Substitutions in a nanobody against a Fusarium transferase

The target is a transferase-family protein, or possibly one domain of it, from the Fusarium fujikuroi species complex.

Target sequence: MNEFNFKDLFIKHPEKPNLWLYMGRSNDIICLEDAQKLSPIETENMICAHPSVKGCVMIGNGQKFACLMVELKDDVPRDLGTIEGLRKGLGDIIDQADQNQLRRGYLRRDYIIIADPKRPLPRTEKGTISRRAALKRCEEEFVAFYRLKGEATVGVGQRTAERA

Starting nanobody, numbered sequentially along the chain: QVQLQESGGGLVQAGGSLRLSCAASGRTISTYTVGWFRQAPGKEREFVATVRRSDGDTVYADFVKGRFTLSRDNAKNMVYLQMNSLKPEDTAVYYCGASELYSYIAFPSEIAYWGQGTQVTVSS

In silico complex, binder last:
């Protein structure tokens, strides 16, 4: 249960009663299938600090676990060994990010999609990645990813699933 | 749902060549990232080569070292793996796999549709 003024979202501290934590702006919050709320910003910043990463976006509305789509810098070799190593290193960062969460277990190390360099993530005029536009452009890929994980296609791509 | 059927496996002596074929039905093969994978007894399925759905770029595992060539024939709805200079360690069941993801490399965990496999045996 959330108490907030209009665009700001706060939650009760899980260990300290009568303390409220600022979660960020409501339109940036990921709401998982069990109603757990995640702020993606810290995790995205941790991933983007990796020297091979030029951008990333976290999604997961309506899903059991969050998913990160990661753009690699243009000069990163795309051979199998390099990409496997990057997935492993990014997974280590995700594990650390999960440990930083108030409630753990919602960020999984294998919930990573390496973005196709021919399909760059959409950016705003200021050059920051637009989560809303990325969700829209990459909807089919996110749906396919969650299907491969054996999860229902709820939230991401939900519009299509509701009509089926 | 795409259905995949491999063919072209068999017994060959070291140094020989084989051409594997992956026939797709139900859907157009170019709408998937398609790859070849192999599995020796007691080992995990490992990546051999992929052709990316969007542009036809190919990626090969390091052990291939130029010996294998992946090609796609969209008109026939086929993907081929030409295997040259075969070695006994290439002995495995070879699988064709297809992914709906635009991922640059199709890992086994990203494959939604598998063929039944074709045995390749390379004698020393």
């Amino acid at each position: 249960m959330n108490e907030f003024n209009f665009k700001d979202l706060f939650i009760k501290h899980p260990e300290k009663p009568n303390l409220w934590l600022y979660m960020g702006r409501s339109n940036d919050i990921i709401c998982l299938e069990d109603a757990q709320k995640l702020s993606p910003i810290e995790t995205e910043n941790m991933i983007c600090a990796h020297p091979s990463v030029k951008g990333c976006v976290m999604i997961g509305n309506g899903q059991k676990f969050a998913c990160l789509m990661v753009e690699l810098k243009d000069d990163v070799p795309r051979d199998l060994g390099t990409i496997e190593g990057l997935r492993k290193g990014l997974g280590d960062i995700i594990d650390q990010a999960d440990q930083n969460q108030l409630r753990r277990g919602y960020l999984r190390r294998d919930y990573i999609i390496i973005a196709d360099p021919k399909r760059p993530l959409p950016r705003t005029e200021k050059g920051t990645i637009s989560r809303r536009a990325a969700l829209k452009r990459c909807e089919e890929e996110f749906v396919a990813f969650y299907r491969l994980k054996g999860e229902a296609t709820v939230g991401v791509g939900q519009r299509t699933a509701e009509r089926a | 749902q795409v259905q995949l059927q491999e063919s072209g496996g068999g017994l060959v002596q070291a140094g020989g060549s084989l051409r594997l074929s992956c026939a797709a039905s139900g859907r157009t093969i170019s709408t998937y990232t398609v790859g070849w994978f192999r599995q020796a007894p007691g080992k995990e399925r490992e990546f051999v080569a992929t052709v990316r759905r969007s542009d036809g770029d190919t990626v090969y595992a390091d052990f291939v070292k130029g010996r294998f060539t992946l090609s796609r024939d969209n008109a026939k709805n086929m993907v081929y793996l030409q295997m040259n200079s075969l070695k006994p360690e290439d002995t495995a069941v070879y699988y064709c796999g297809a992914s709906e993801l635009y991922s640059y490399i199709a890992f086994p965990s990203e494959i939604a549709y598998w063929g039944q496999g074709t045995q390749v045996t390379v004698s020393s």

All structures and changes in binding here are computed predictions, not measurements.

The first design makes S103D in CDR3, where the serine only grazes the target's Ile113, Ile114 and Glu141. Upon this substitution, the complex is predicted to form far less readily. No reliable pose emerges, probably because a carboxylate is unwelcome between two isoleucines and another acid. The starting nanobody remains the incumbent, the best design so far.

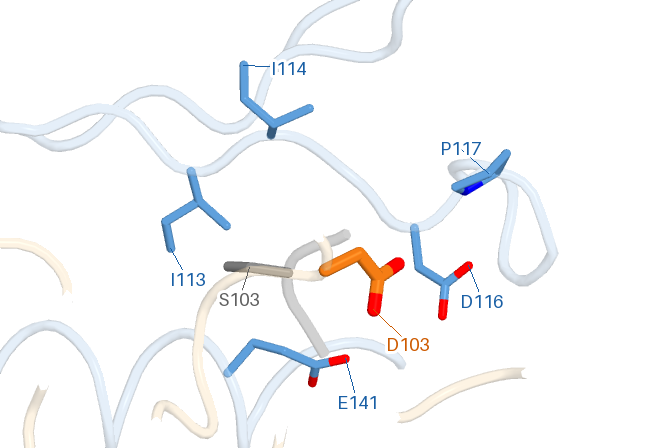
S103D near the target's Ile113, Ile114 and Glu141, with the old side chain gray, the new one orange and target residues blue. In every panel, a dashed line is a polar contact in that particular model; the discussion ignores those that don't recur across predictions.

Next come Y102K and F107Y in CDR3. Tyr102 rests against the target's Arg119 and Glu141, with a backbone hydrogen bond to the latter, while Phe107 covers the target's Leu80, Ile83, Glu84 and Arg87. Here's my read on the pair: probably a large loss in predicted affinity. The placement is uncertain, and either the lost ring or a hydroxyl on a partly greasy patch could be responsible.

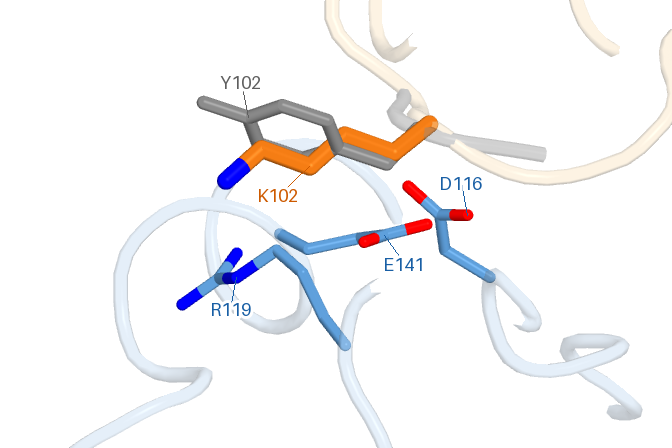
Y102K beside the target's Asp116, Arg119 and Glu141.

Another design combines R52K, S103H and I105N. Arg52, in CDR2, forms a salt bridge with the target's Asp116 but also sits near its like-charged Lys118. Ser103 makes light contact, and Ile105 nothing lasting. As for this trio, the binder ends up binding worse in the prediction. Histidine may be too bulky at 103, but without a dependable pose that is a guess.

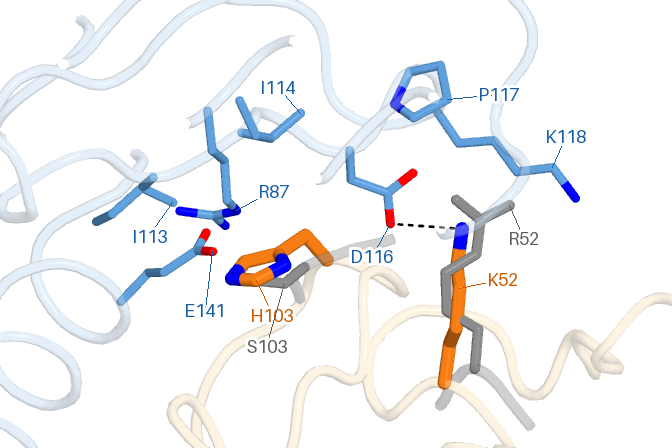
S103H and R52K with the target's Ile113, Ile114, Asp116 and Lys118.

R52Y, Y104L and E110G replace that same arginine, a CDR3 tyrosine lying against the target's Arg78 and Pro117, and a CDR3 glutamate paired with the target's Arg87. Upon these substitutions, the modelled complex forms about as readily, so the incumbent stays. The pose shifts: Tyr52 brushes the target's Arg78, Gly110 brushes its Leu148, and Leu104 finds no steady partner. Apparently the two salt bridges are dispensable in this combination.

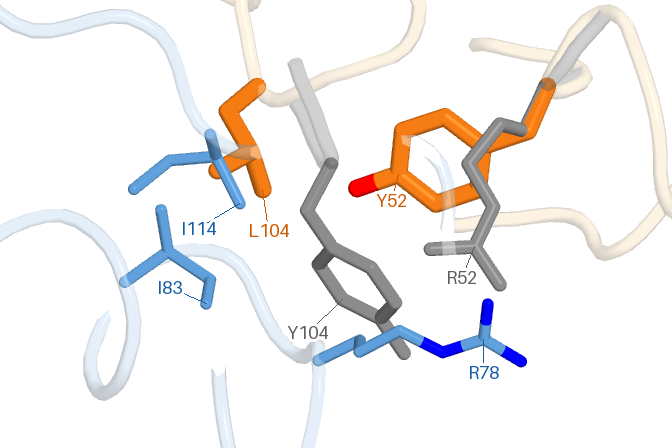
Y104L and R52Y near the target's Arg78, Ile83 and Ile114, with the old binder laid onto the new pose.

Y102N and Y104E exchange the tyrosines facing the target's Arg119 and Glu141, and its Arg78 and Pro117, respectively. My read on these: probably a loss in predicted affinity. No trustworthy pose results, and I suspect smaller polar side chains cannot supply the rings' packing surface.

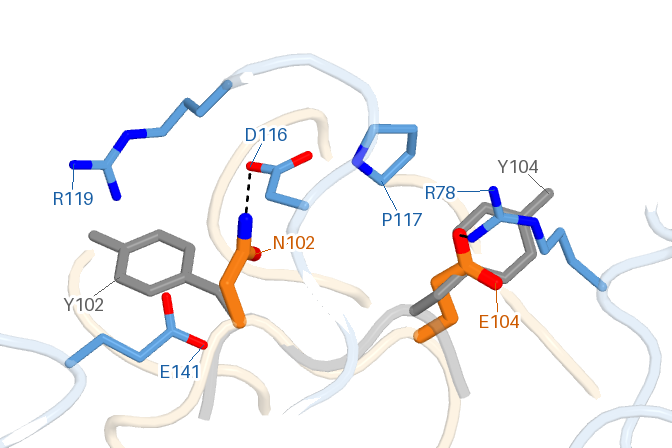
Y104E and Y102N among the target's Arg78, Pro117, Arg119 and Glu141.

L101K changes a CDR3 leucine nestled against the target's helical Glu141, Ala144 and Phe145. As for the lysine, the binder is expected to end up binding much worse. The model cannot place it confidently. Despite the nearby glutamate, this spot likely needs a nonpolar side chain.

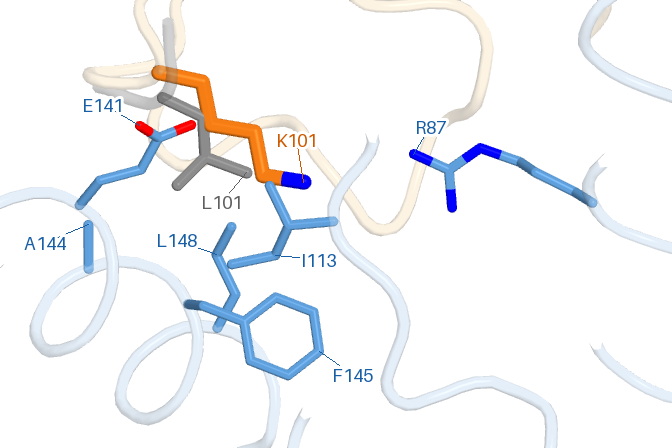
L101K near the target's Glu141, Ala144 and Phe145, with the variant laid onto the earlier pose.

R52Y, E100L and S103G replace the arginine paired with the target's Asp116, a CDR3 glutamate paired with its Arg147, and the lightly touching serine. Upon these changes, the complex is predicted to form more readily, and this becomes the incumbent. In a shifted pose, Tyr52 lies against the target's Arg78 and hydrogen-bonds to its backbone, while Leu100 meets its Ala144. The binder's Arg53 takes over the bridge to Asp116, and its Arg27 pairs with the target's Glu140. Glycine may let the loop settle differently, but no substitution can claim the credit alone.

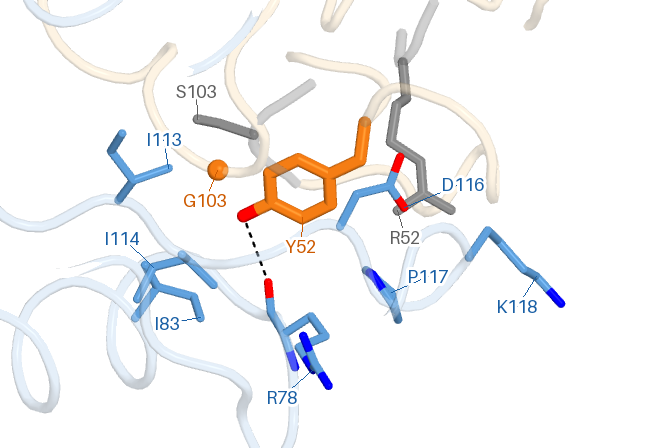
R52Y and S103G with the target's Arg78, Ile83, Ile114 and Asp116.

L100G and F107L follow. In the incumbent, Leu100 contacts the target's Ala144, and Phe107 only skims its Glu84. Here's my read: probably a large drop in computed affinity. There is no convincing pose. Both substitutions remove hydrophobic surface, and glycine may also loosen the loop.

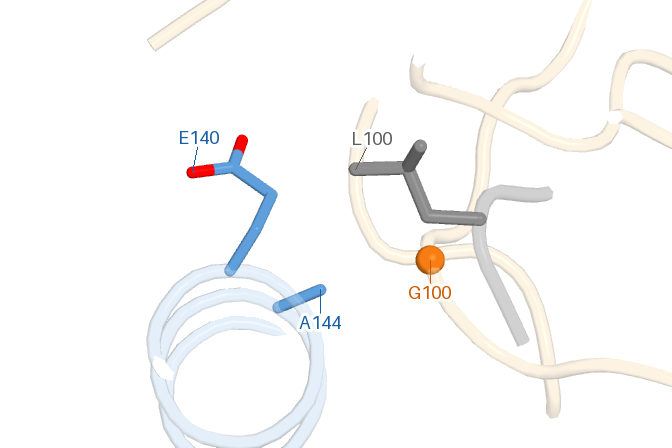
L100G beside the target's Glu140 and Ala144.

A112Q lengthens a CDR3 alanine that scarcely reaches the target's Leu148. As for this substitution, the binder ends up binding better in the model, and it is carried forward. Gln112 lies against the target's Ala144 and Leu148, and the binder's Leu101 gains contact with the target's Ile113. The extra reach along the helix is the likely benefit.

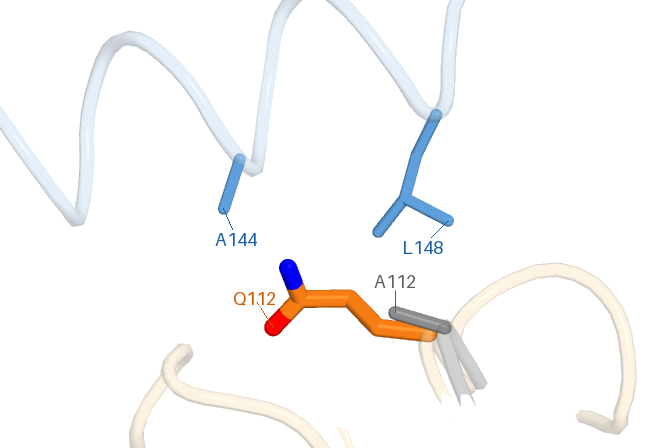
A112Q beside the target's Ala144 and Leu148.

The next design has Y52E, S109Y and I111S. Tyr52 holds the target's Arg78, while Ser109 and Ile111, in CDR3, graze its Leu148. Upon these substitutions, the complex is expected to form less readily. Glu52 finds no stable partner, the other two stay marginal, and the binder's framework Phe47 loses the target's Leu80. Opposite charge alone seems a poor replacement for the ring.

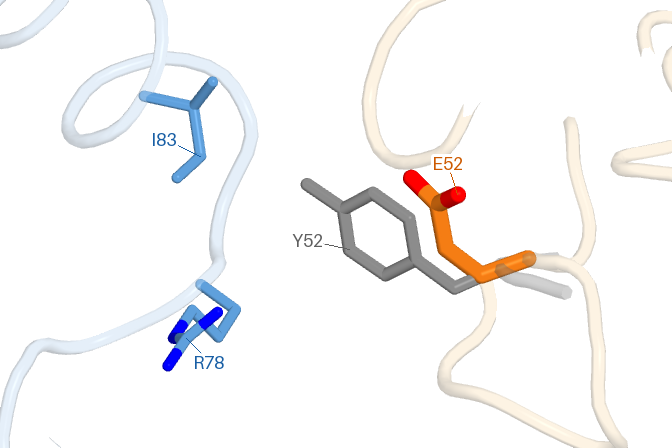
Y52E near the target's Arg78 and Ile83.

Y102G removes a side chain that now hydrogen-bonds to the target's Arg78 and spans its Ile114, Ala115, Asp116 and Pro117. My read on the glycine: probably a loss in predicted affinity. It barely reaches Asp116, and the binder's Tyr52 and Tyr104 lose hydrogen bonds to the target's backbone. The binder's Asp55 and Asp57 gain bridges to the target's Arg78, which apparently cannot make up for the missing ring.

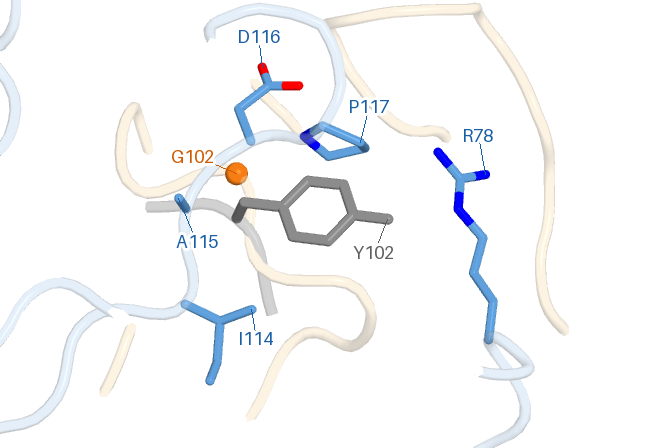
Y102G with the target's Arg78 and Ile114 through Pro117.

Y52W, L101F and Y104D come together. Tyr52 engages the target's Arg78, and Leu101 its Ile113, Glu141 and Phe145. Tyr104 touches the target's Arg87, Ile112 and Phe145, hydrogen-bonding to the Ile112 backbone. As for this set, the binder ends up with far worse predicted binding. Trp52 hardly touches Arg78, Phe101 moves toward the target's Leu148, and Asp104 gains a bridge to Arg87 but gives up the other contacts. That trade of packing for charge may contribute.

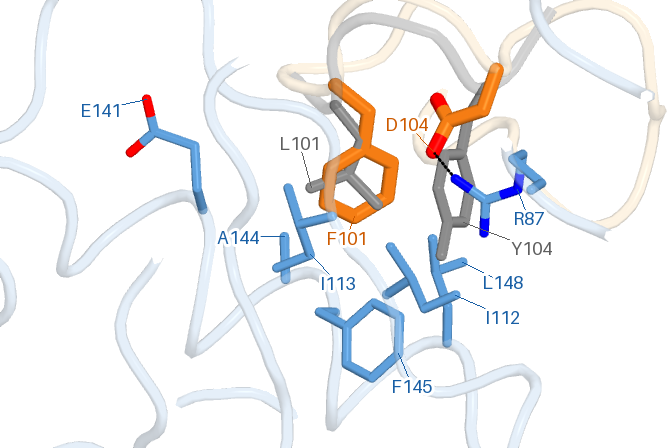
L101F and Y104D among the target's Arg87, Ile112, Ile113, Phe145 and Leu148.

L101P and S109G alter the leucine against the target's Ile113, Glu141 and Phe145, and the serine grazing its Leu148. Upon these changes, the modelled complex forms much less readily. No pose is reliable. Proline plausibly both shortens the contact and distorts CDR3.

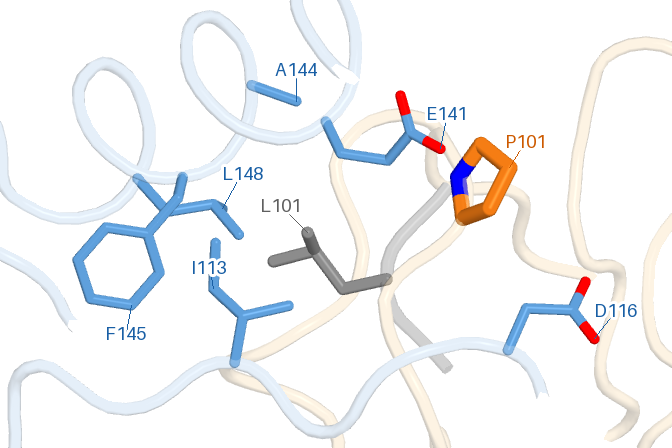
L101P near the target's Ile113, Glu141 and Phe145.

Then come L100G, S109E and E110D. Leu100 rests on the target's Glu140 and Ala144, Ser109 skims its Leu148, and Glu110 pairs with its Arg87. Here's my read on the three: probably a large loss in predicted affinity. Both new acids bridge to Arg87, but the pose shifts, Gly100 keeps little contact, and Tyr52 lets go of the target's Arg78. Both designs with Gly100 fare badly, which suggests the leucine matters, though neither isolates it.

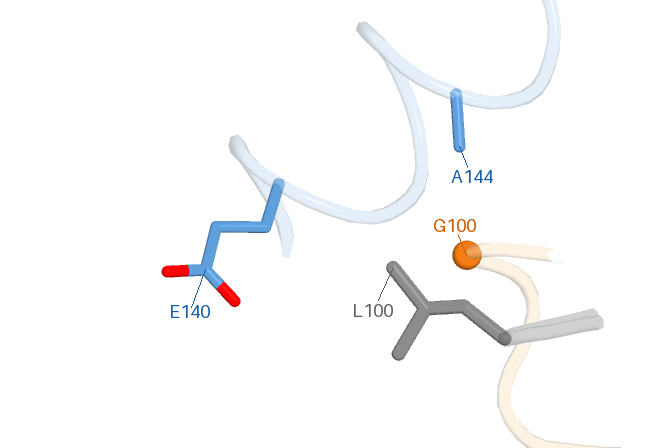
L100G with the target's Glu140 and Ala144.

A106I and E110Y replace a CDR3 alanine just touching the target's Leu80 and Glu84, and the glutamate bridging to its Arg87. As for this pair, the binder is predicted to end up binding better, making it the incumbent. Ile106 sits against the target's Leu80 and Ile83. Tyr110 meets the target's Phe145 and hydrogen-bonds to the backbone of its Ile112, a bond the binder's Tyr104 gives up. The binder's Asp55 and Asp57 also pair with the target's Arg78. Broader nonpolar coverage probably helps outweigh the lost bridge.

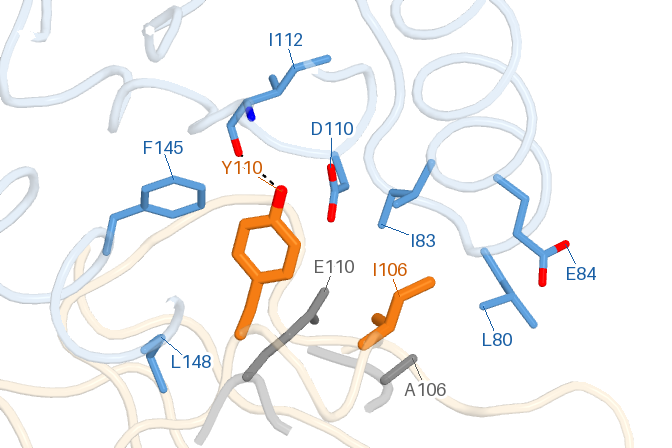
E110Y and A106I with the target's Leu80, Ile83, Ile112 and Phe145.

L101F, Y102V and F107L change the residues covering, respectively, the target's Ile113, Glu141 and Phe145; its Arg78 and Ala115 through Pro117; and its Ile83, Glu84 and Arg87. Upon these substitutions, the complex is computed to form far less readily. No firm pose is found. All three stay hydrophobic, so shape likely counts as well.

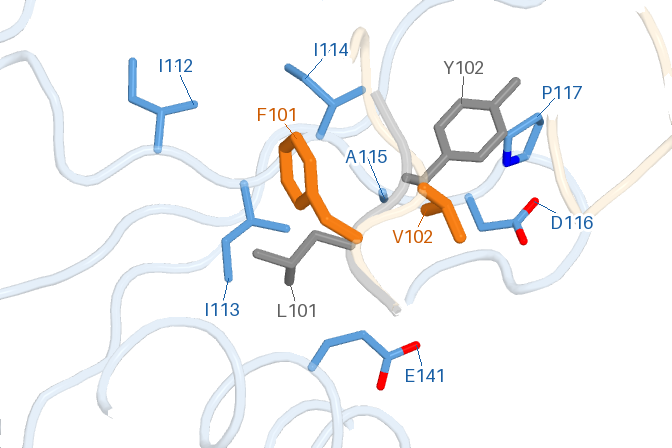
L101F and Y102V near the target's Ile113, Asp116, Pro117 and Glu141, with the variant laid onto the earlier pose.

Y102V, I106T and Y110N shrink the tyrosine along the target's Ala115 through Pro117, the isoleucine on its Leu80 and Ile83, and the tyrosine at its Ile112 and Phe145. My read on this design: probably a steep fall in predicted affinity. The placement is unreliable, perhaps because three patches lose coverage at once.

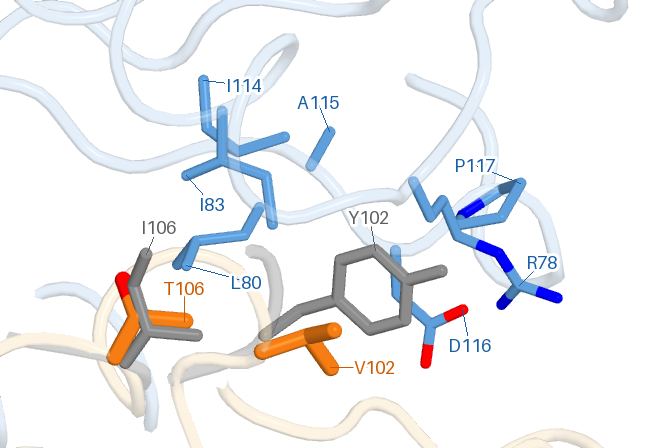
Y102V and I106T near the target's Arg78, Leu80, Ile83 and Pro117, with the variant laid onto the earlier pose.

Y102W, Y104F and S109D make up the next design. Tyr102 hydrogen-bonds to the target's Arg78 and lines its Ala115 through Pro117. Tyr104 sits among the target's Ile83, Arg87, Ile112 and Ile114, hydrogen-bonding to the Arg87 backbone, and Ser109 grazes its Arg87 and Leu148. As for these, the binder ends up binding better in the prediction, and all three are kept. Trp102 spreads over the target's Arg78, Ile114, Asp116 and Pro117, Phe104 adds its Leu86, and Asp109 bridges to its Arg87. Nonpolar fit seems to compensate for the two lost hydrogen bonds, though the contributions cannot be separated.

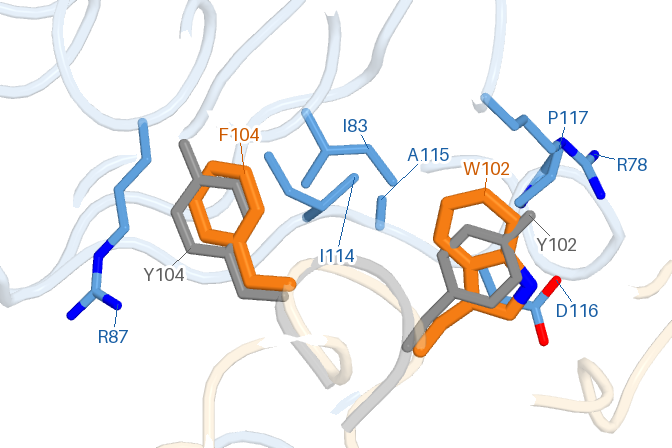
Y104F and Y102W among the target's Arg78, Ile83, Arg87, Ile114 and Pro117.

That design is the best overall, with a confidently modelled interface and far better predicted binding than the start. It carries R52Y, E100L, Y102W, S103G, Y104F, A106I, S109D, E110Y and A112Q.

Final sequence: QVQLQESGGGLVQAGGSLRLSCAASGRTISTYTVGWFRQAPGKEREFVATVYRSDGDTVYADFVKGRFTLSRDNAKNMVYLQMNSLKPEDTAVYYCGASLLWGFIIFPDYIQYWGQGTQVTVSS

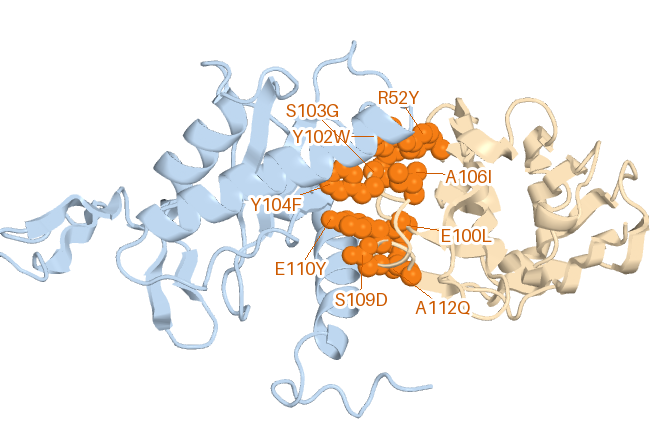
The whole final complex, with the target pale blue, the binder pale orange and side chains that differ from the start as orange spheres.

Against this target, the predictions favor a largely hydrophobic CDR3. That means leucines at binder positions 100 and 101 and a longer side chain at 112 along the target's Glu141 to Leu148 helix, plus a large aromatic at 102 over its Ile114 to Pro117 stretch. Phe104, Ile106, Phe107 and Tyr110 on the binder cover the target's Leu80 to Arg87 helix and neighbouring Ile112, Ile114 and Phe145.

Charges appear most useful around that core: the binder's Asp109 by the target's Arg87, its Arg53 by the target's Asp116 and Glu141, and its Asp55 and Asp57 joining Tyr52 at the target's Arg78. The predictions disfavor lysine at binder position 101, aspartate at 103 and stripping the ring from 102. With less certainty, they also argue against glycine at 100, acids at 104 and giving up packing to gain a salt bridge.